Interviewer: What chemical problem does this site pose?

Designer: The target, an ESAT-6-like protein from Lentzea, presents a long helical surface where aliphatic and aromatic side chains lie among polar and charged ones. A binder has to cover the greasy parts without stranding the polar groups. All structures and outcomes here are model predictions, untested by experiment.

Interviewer: The target sequence is MIKVTFGELQSASSQINSAYNKITGELEGLEGRVKAVLAGYDGESSEAYNNAQREWDTAAAELAQVLSSVGVAVQQAADAYQEGERRNASRWG

The starting design, a 91-residue minibinder with two helices, is SSSSEELMKELIIEMLKYLRKMMKLQIGYVETLKEMLKKIIDDDDDDDDDDDDDDIVEEARELIKELKALKKRMKDTADKMKDVAEALAKA

Structure prediction before any mutation:
Amino acid sequence: MIKVTFGELQSASSQINSAYNKITGELEGLEGRVKAVLAGYDGESSEAYNNAQREWDTAAAELAQVLSSVGVAVQQAADAYQEGERRNASRWG
Amino acid sequence: SSSSEELMKELIIEMLKYLRKMMKLQIGYVETLKEMLKKIIDDDDDDDDDDDDDDIVEEARELIKELKALKKRMKDTADKMKDVAEALAKA
């Protein structure tokens, strides 16, 4: 049994979210370089590239929309939690 | 305070599950990018008399290495998302 406090798990979750954002940015940079390489190549892989790019563009747009909505919901919940803590602390003193 | 902690725990668990789903989809995209780059390298091996493609093939090989490294970090991070979410559910 691993015994970890809720606060440590909150901190780990925040670090995970930061790692996710950093990884996502690095992927975007690599994607740009991949697209440049594929654009400079004109073989049979050109058609496969176009098909794959269209599929991922569609999925990426849908995913970005969902991620934005979930991110907003999570932030609203975190803000409400913090506001509740401020009100409790204010009443205490 | 216990009720507030339970609510925040549930929200963090849901966030981690969603982030893990997104990371796994990004891993799939990385694999697709790698496969497209491998096709460029494989095609160049069949058409070795074209020297103008050497810079493109070199960049493709470098990108595959960087994508492999990124995928490992993605997998490790997705595993952490799962582990922390499971630990929160037990807490």

With that as the baseline, how does the mutant Y18W+A60G+L67G fare?

Designer: It ranks far worse, with no reliable pose. In the baseline, binder Y18 lies against target V66 and L67, while binder L67 covers target L30. The glycines may both remove packing and loosen the second helix.

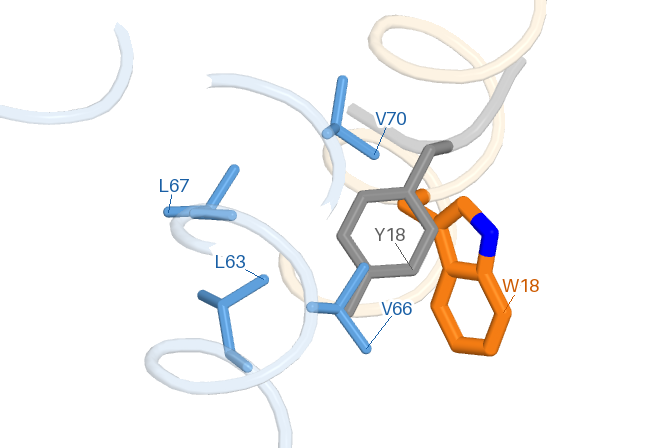
Y18W beside target L63, V66, L67 and V70, with the old side chain gray, the new one orange and target residues blue. Only one of the repeated predictions is pictured each time, with dashes for its possible hydrogen bonds; the text goes by what most predictions agree on, which may be fewer bonds.

Interviewer: What about K9Y+M36F+E66M?

Designer: The ranking is essentially unchanged, so the baseline stays. Binder Y9 reaches target F6, and F36 adds target A48 to its contacts with L38 and Y49. Binder M66 still covers target L30 but gives up the salt bridge to R33, so gains and losses may cancel.

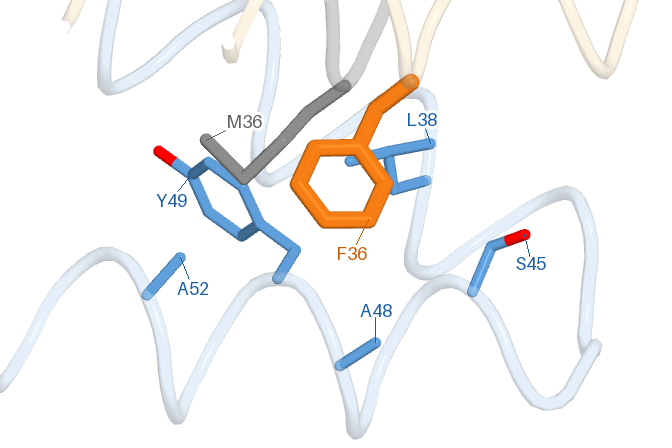
M36F with target L38, S45, A48, Y49 and A52.

Interviewer: And D43A+L63N+V84A?

Designer: That is far inferior by the score. Binder A43 cannot hydrogen-bond to target Y41, and A84 no longer reaches target I16. Binder N63 sets a polar amide against target V34 and leaves R33, which also loses its salt bridge to binder E59.

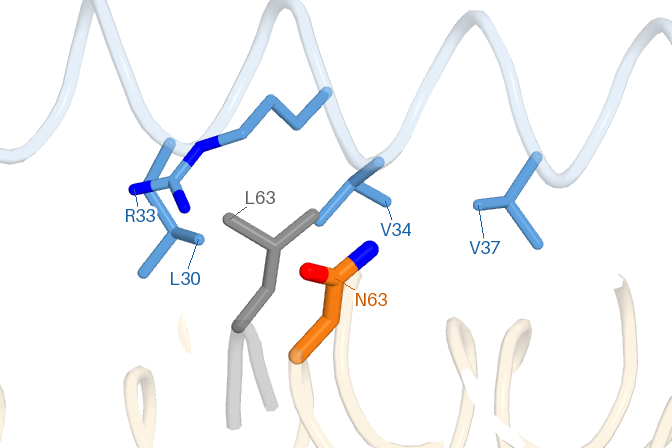
L63N with target L30, R33, V34 and V37.

Interviewer: What does I40K+L67H+L88V do?

Designer: It is predicted to weaken binding greatly, and the placement becomes uncertain. The original binder residues rest on target Y41, L30 and L9, respectively. Charged or polar replacements at the first two plausibly suit those surfaces poorly.

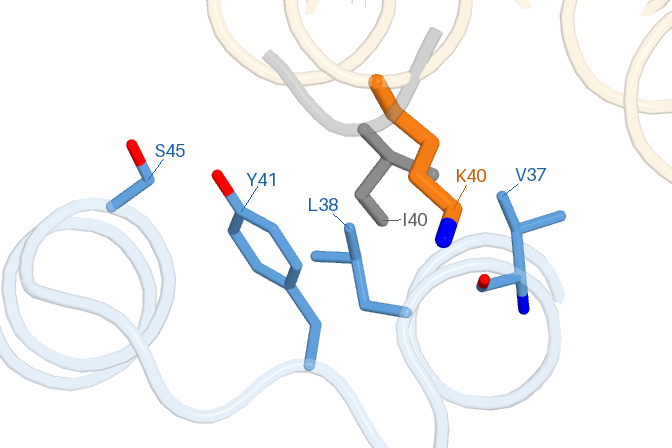
I40K with target V37, L38, Y41 and S45.

Interviewer: How about S4Y+I40A+R73W?

Designer: This ranks far worse, without a dependable complex. Binder S4 has no stable contact to lose. However, alanine offers target Y41 much less surface than binder I40 does, and tryptophan cannot reproduce binder R73's salt bridge to target E26.

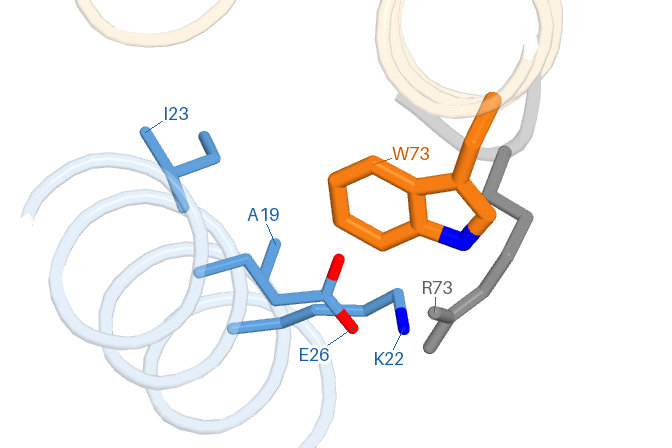
R73W with target A19, K22, I23 and E26.

Interviewer: What happens with L11R+E66N+L67A?

Designer: It is expected to hurt badly. Binder N66 and A67 only graze target L30, the salt bridge from position 66 to target R33 goes, and binder R11 finds no lasting partner. The binder also shifts, shedding first-helix contacts with target F6, I16 and Y20.

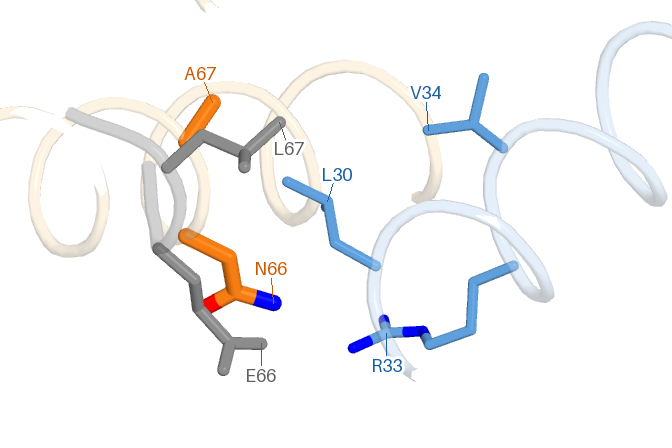
E66N+L67A with target L30, R33 and V34.

Interviewer: And L19Y+A60N+L63V?

Designer: It ranks worse. Binder Y19 keeps target Y20, adds target L67 and hydrogen-bonds to N17, while binder N60 meets target V37. But the shorter binder V63 loses target V34, and binder D43 loses its hydrogen bond to target Y41. Those losses may outweigh the additions.

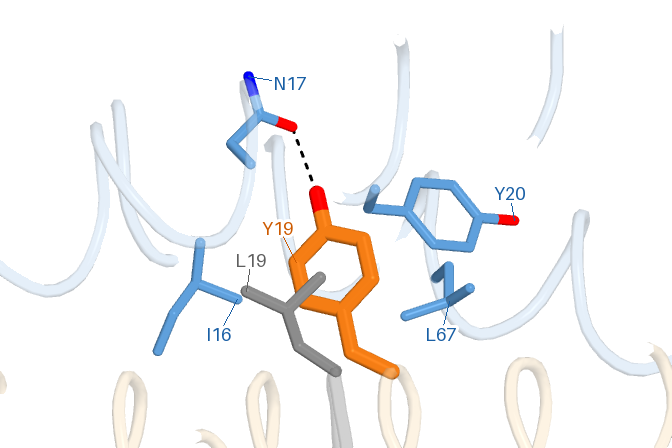
L19Y with target I16, N17, Y20 and L67.

Interviewer: Where does L19H+L37R+M74E land?

Designer: Far below the baseline in rank, with no trustworthy pose. Binder L19 normally touches target Y20, binder L37 sits on target V34 and V37, and binder M74 on target I23 and L27. Burying new charges on those aliphatic patches is a likely cost.

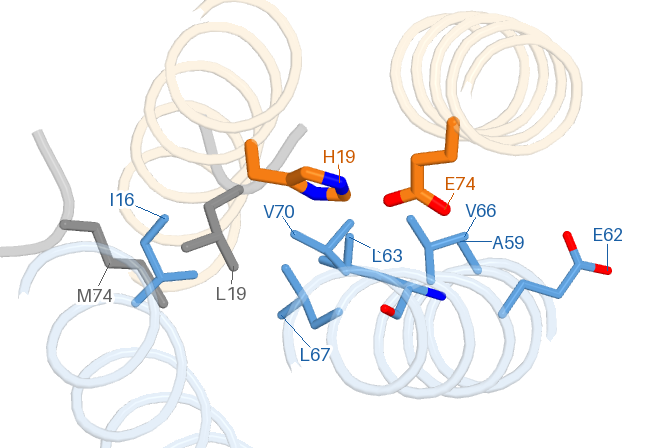
L19H+M74E, with target I16, A59, E62, L63, V66, L67 and V70 drawn.

Interviewer: What about Y18T+L25I+R73K?

Designer: By the score it is about level, and the baseline stands. Binder T18 keeps target V66 but loses L67, and binder I25 trades target L63 for A59. Binder K73 preserves the salt bridge to target E26, suggesting that either positive side chain can serve.

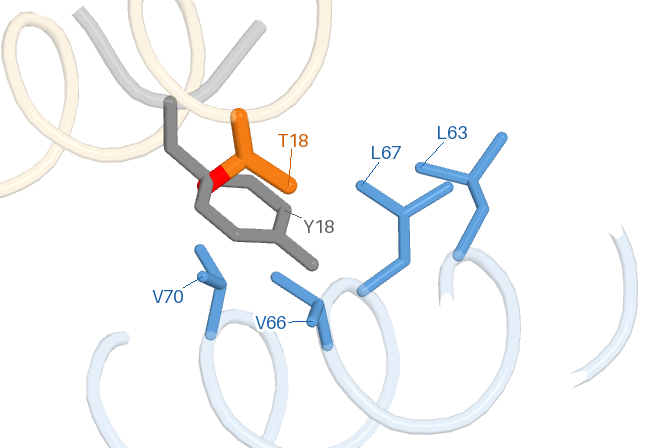
Y18T with target L63, V66, L67 and V70.

Interviewer: And K9R+L11A+Y29M?

Designer: It ranks about the same and is not kept. Binder M29 loses the tyrosine's hydrogen bond to target E31, but retains L27 and W56 and adds Y49. Binder A11 touches target V70, R9 brushes target F6, and binder K21 pairs with target E62. The E31 bond seems replaceable in this setting.

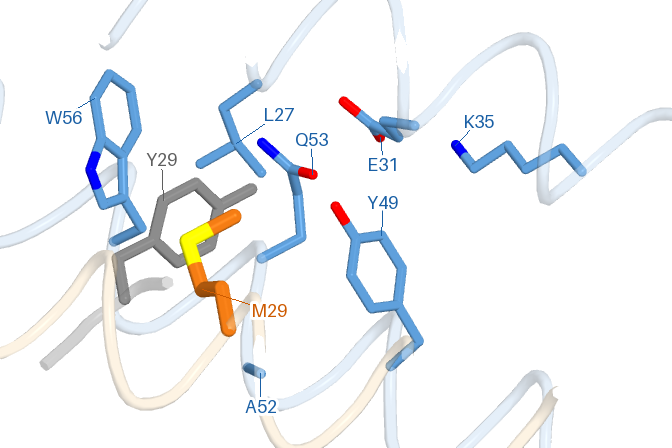
Y29M with target L27, E31, K35, Y49, A52, Q53 and W56.

Interviewer: How does S4A+L19Q+M74I fare?

Designer: It is superior by the score and becomes the baseline. Binder Q19 hydrogen-bonds to target N17 while lying against Y20 and L67, as an amide on a short hydrocarbon stem can. Binder I74 keeps target I23 but leaves L27, and A4 skims target Y81. Binder M22 and L25 gain target A64 and W56, respectively. Tyrosine at 19 makes the same contacts in a mutant that ranks worse, so the hydrogen bond alone cannot be credited.

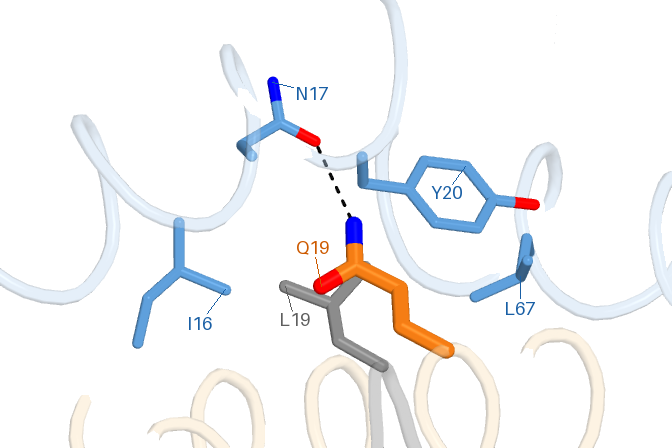
L19Q with target I16, N17, Y20 and L67.

Interviewer: From that baseline, what does M8L+Q26M+Y29K do?

Designer: It is predicted to weaken binding sharply, leaving the pose unresolved. Binder M8 normally touches target F6, A77 and A78. Methionine cannot replace binder Q26's hydrogen bond to target T24, and lysine at 29 would bring charge near target L27 and W56. Either may matter.

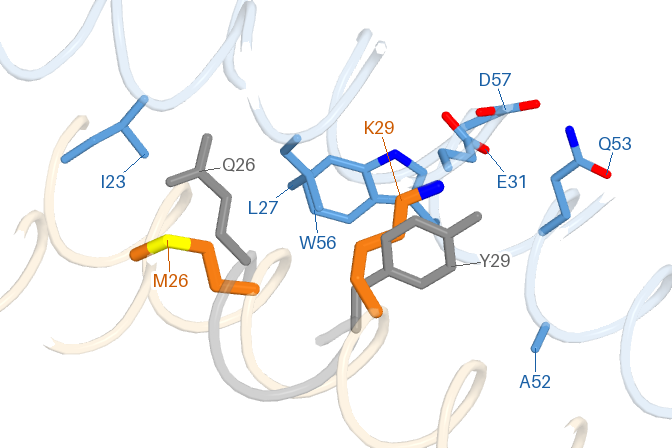
Q26M+Y29K laid onto the earlier design's pose, with target I23, L27, E31, A52, Q53, W56 and D57.

Interviewer: And M15E+L67W+A91T?

Designer: That mutant is far inferior by the score. Binder E15 still touches target V70, now with a charged side chain, and T91 loses a faint contact with target L9. Binder W67 hardly meets target L30, so bulk seems no substitute for fit. The hydrogen bond from binder Q26 to target T24 also disappears.

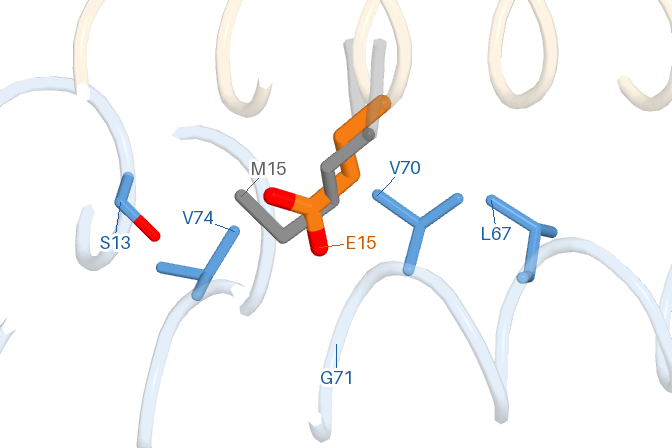
M15E with target S13, L67, V70, G71 and V74.

Interviewer: What about L25D+I40R+E62Q?

Designer: It is expected to hurt severely. Binder L25 covers target W56, A59 and L63, whereas the short, charged aspartate only brushes A59. Binder R40 keeps target Y41 but loses L38, and binder position 62 remains marginal to target R33. The pose moves, probably reflecting the lost nonpolar packing.

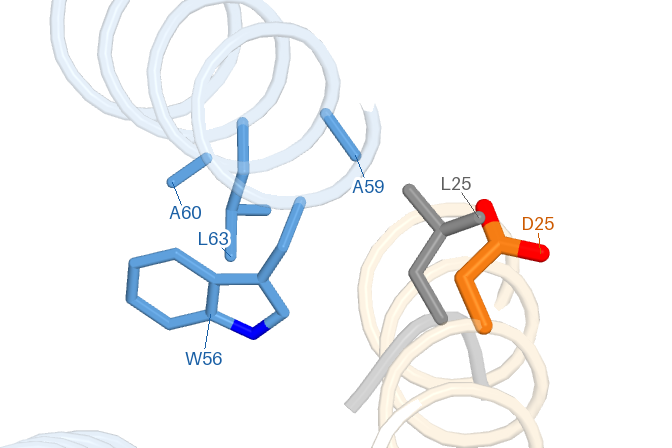
L25D with target W56, A59, A60 and L63.

Interviewer: How about L37S+E59V+E66L?

Designer: It ranks far worse, and no convincing pose emerges. Binder E59 and E66 both pair with target R33, and neither replacement can. Serine at binder 37 also offers little to target V34 and V37. An earlier mutant tolerates losing the E66 bridge, so the combined losses may be the trouble.

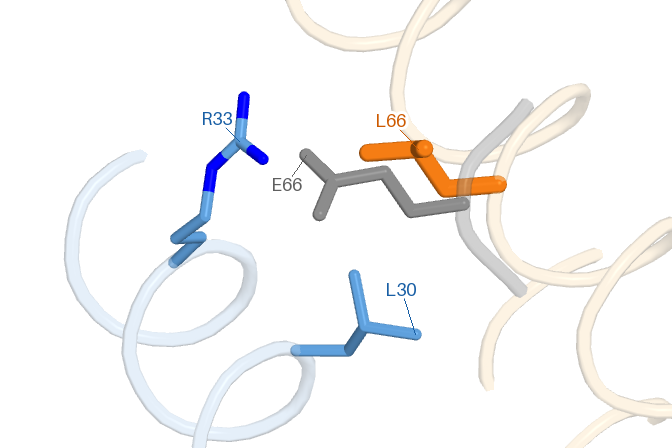
E66L with target L30 and R33.

Interviewer: And I12Q+L25I+Q26L?

Designer: Binding is predicted to weaken greatly. Binder L26 keeps target W56 but loses L27 and the hydrogen bond to T24. Binder I25 retains only target A59, and Q12 loses its light contacts. Since L25I also appears in a neutral mutant, suspicion leans toward the other substitutions.

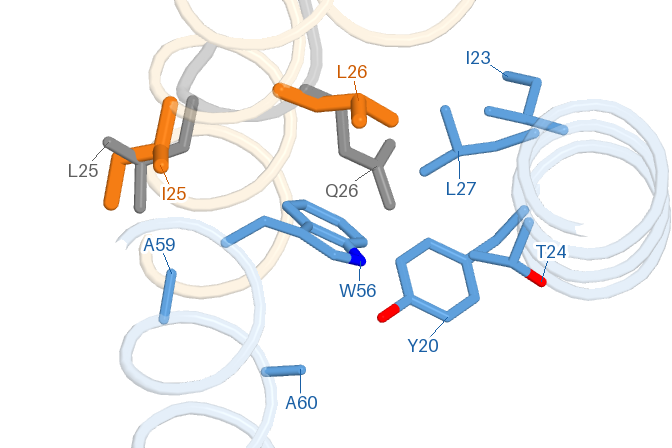
Q26L+L25I with target Y20, I23, T24, L27, W56, A59 and A60.

Interviewer: What does A4M+I40P+L63E do?

Designer: By the score it is far inferior, and its placement is unreliable. Binder A4 has little contact to lose, but proline could distort the helix where binder I40 meets target L38 and Y41. Glutamate at binder 63 would put charge against target V34 and V37, despite the nearby R33.

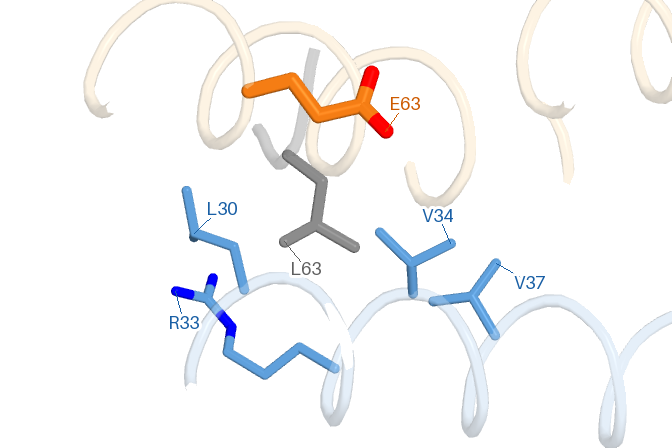
L63E laid onto the earlier design's pose, with target L30, R33, V34 and V37.

Interviewer: And A4Y+E14L+V84Q?

Designer: It ranks better and becomes the baseline. Binder Y4 lays its ring against target A80 and Y81, L14 gains target V70, and Q84 keeps target I16. Binder E5, M8 and I12 all pick up target L9, though binder L70 leaves target I23. Wider nonpolar coverage probably helps, but no substitution is isolated. Tyrosine at 4 also occurs in a much poorer mutant, so its companions seem to matter.

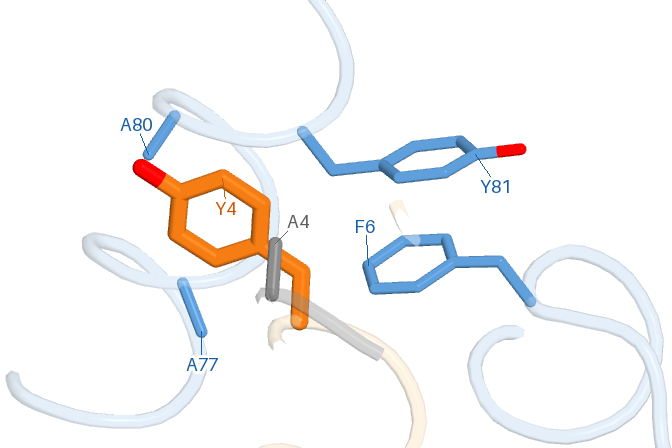
A4Y with target F6, A77, A80 and Y81.

Interviewer: Which design is best overall?

Designer: That one, which ranks far better than the start and has a confidently predicted interface. It carries S4Y+E14L+L19Q+M74I+V84Q, and its sequence is SSSYEELMKELIILMLKYQRKMMKLQIGYVETLKEMLKKIIDDDDDDDDDDDDDDIVEEARELIKELKALKKRIKDTADKMKDQAEALAKA

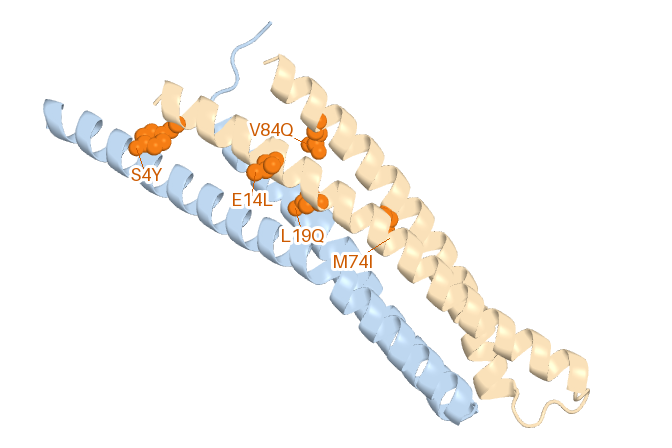
The whole final complex, with the target pale blue, the binder pale orange and side chains that differ from the start as orange spheres.

Interviewer: So what does this target want from a binder?

Designer: The predictions favor nonpolar coverage along both helices, though every substitution is judged in company. On the first, binder Y4, M8, L14 and M15 cover target Y81, F6 and V70, while M22, L25 and Y29 surround target W56. Binder L37 and I40 take the target stretch from V34 to Y41. On the second, leucines at binder 63 and 67 suit target V34 and L30, and I74 suits target I23.

Polar groups are favored where they have partners: binder Q19 with target N17, binder Q26 with target T24, binder E59 and E66 with target R33, and a positive residue at binder 73 with target E26. Binder positions 9, 18, 29 and 36 allow some variation. The predictions argue against charges on the aliphatic patches, shrinking or enlarging binder L67, glycine or proline within the helices, and dropping the hydrogen bond to target T24 or both bridges to target R33.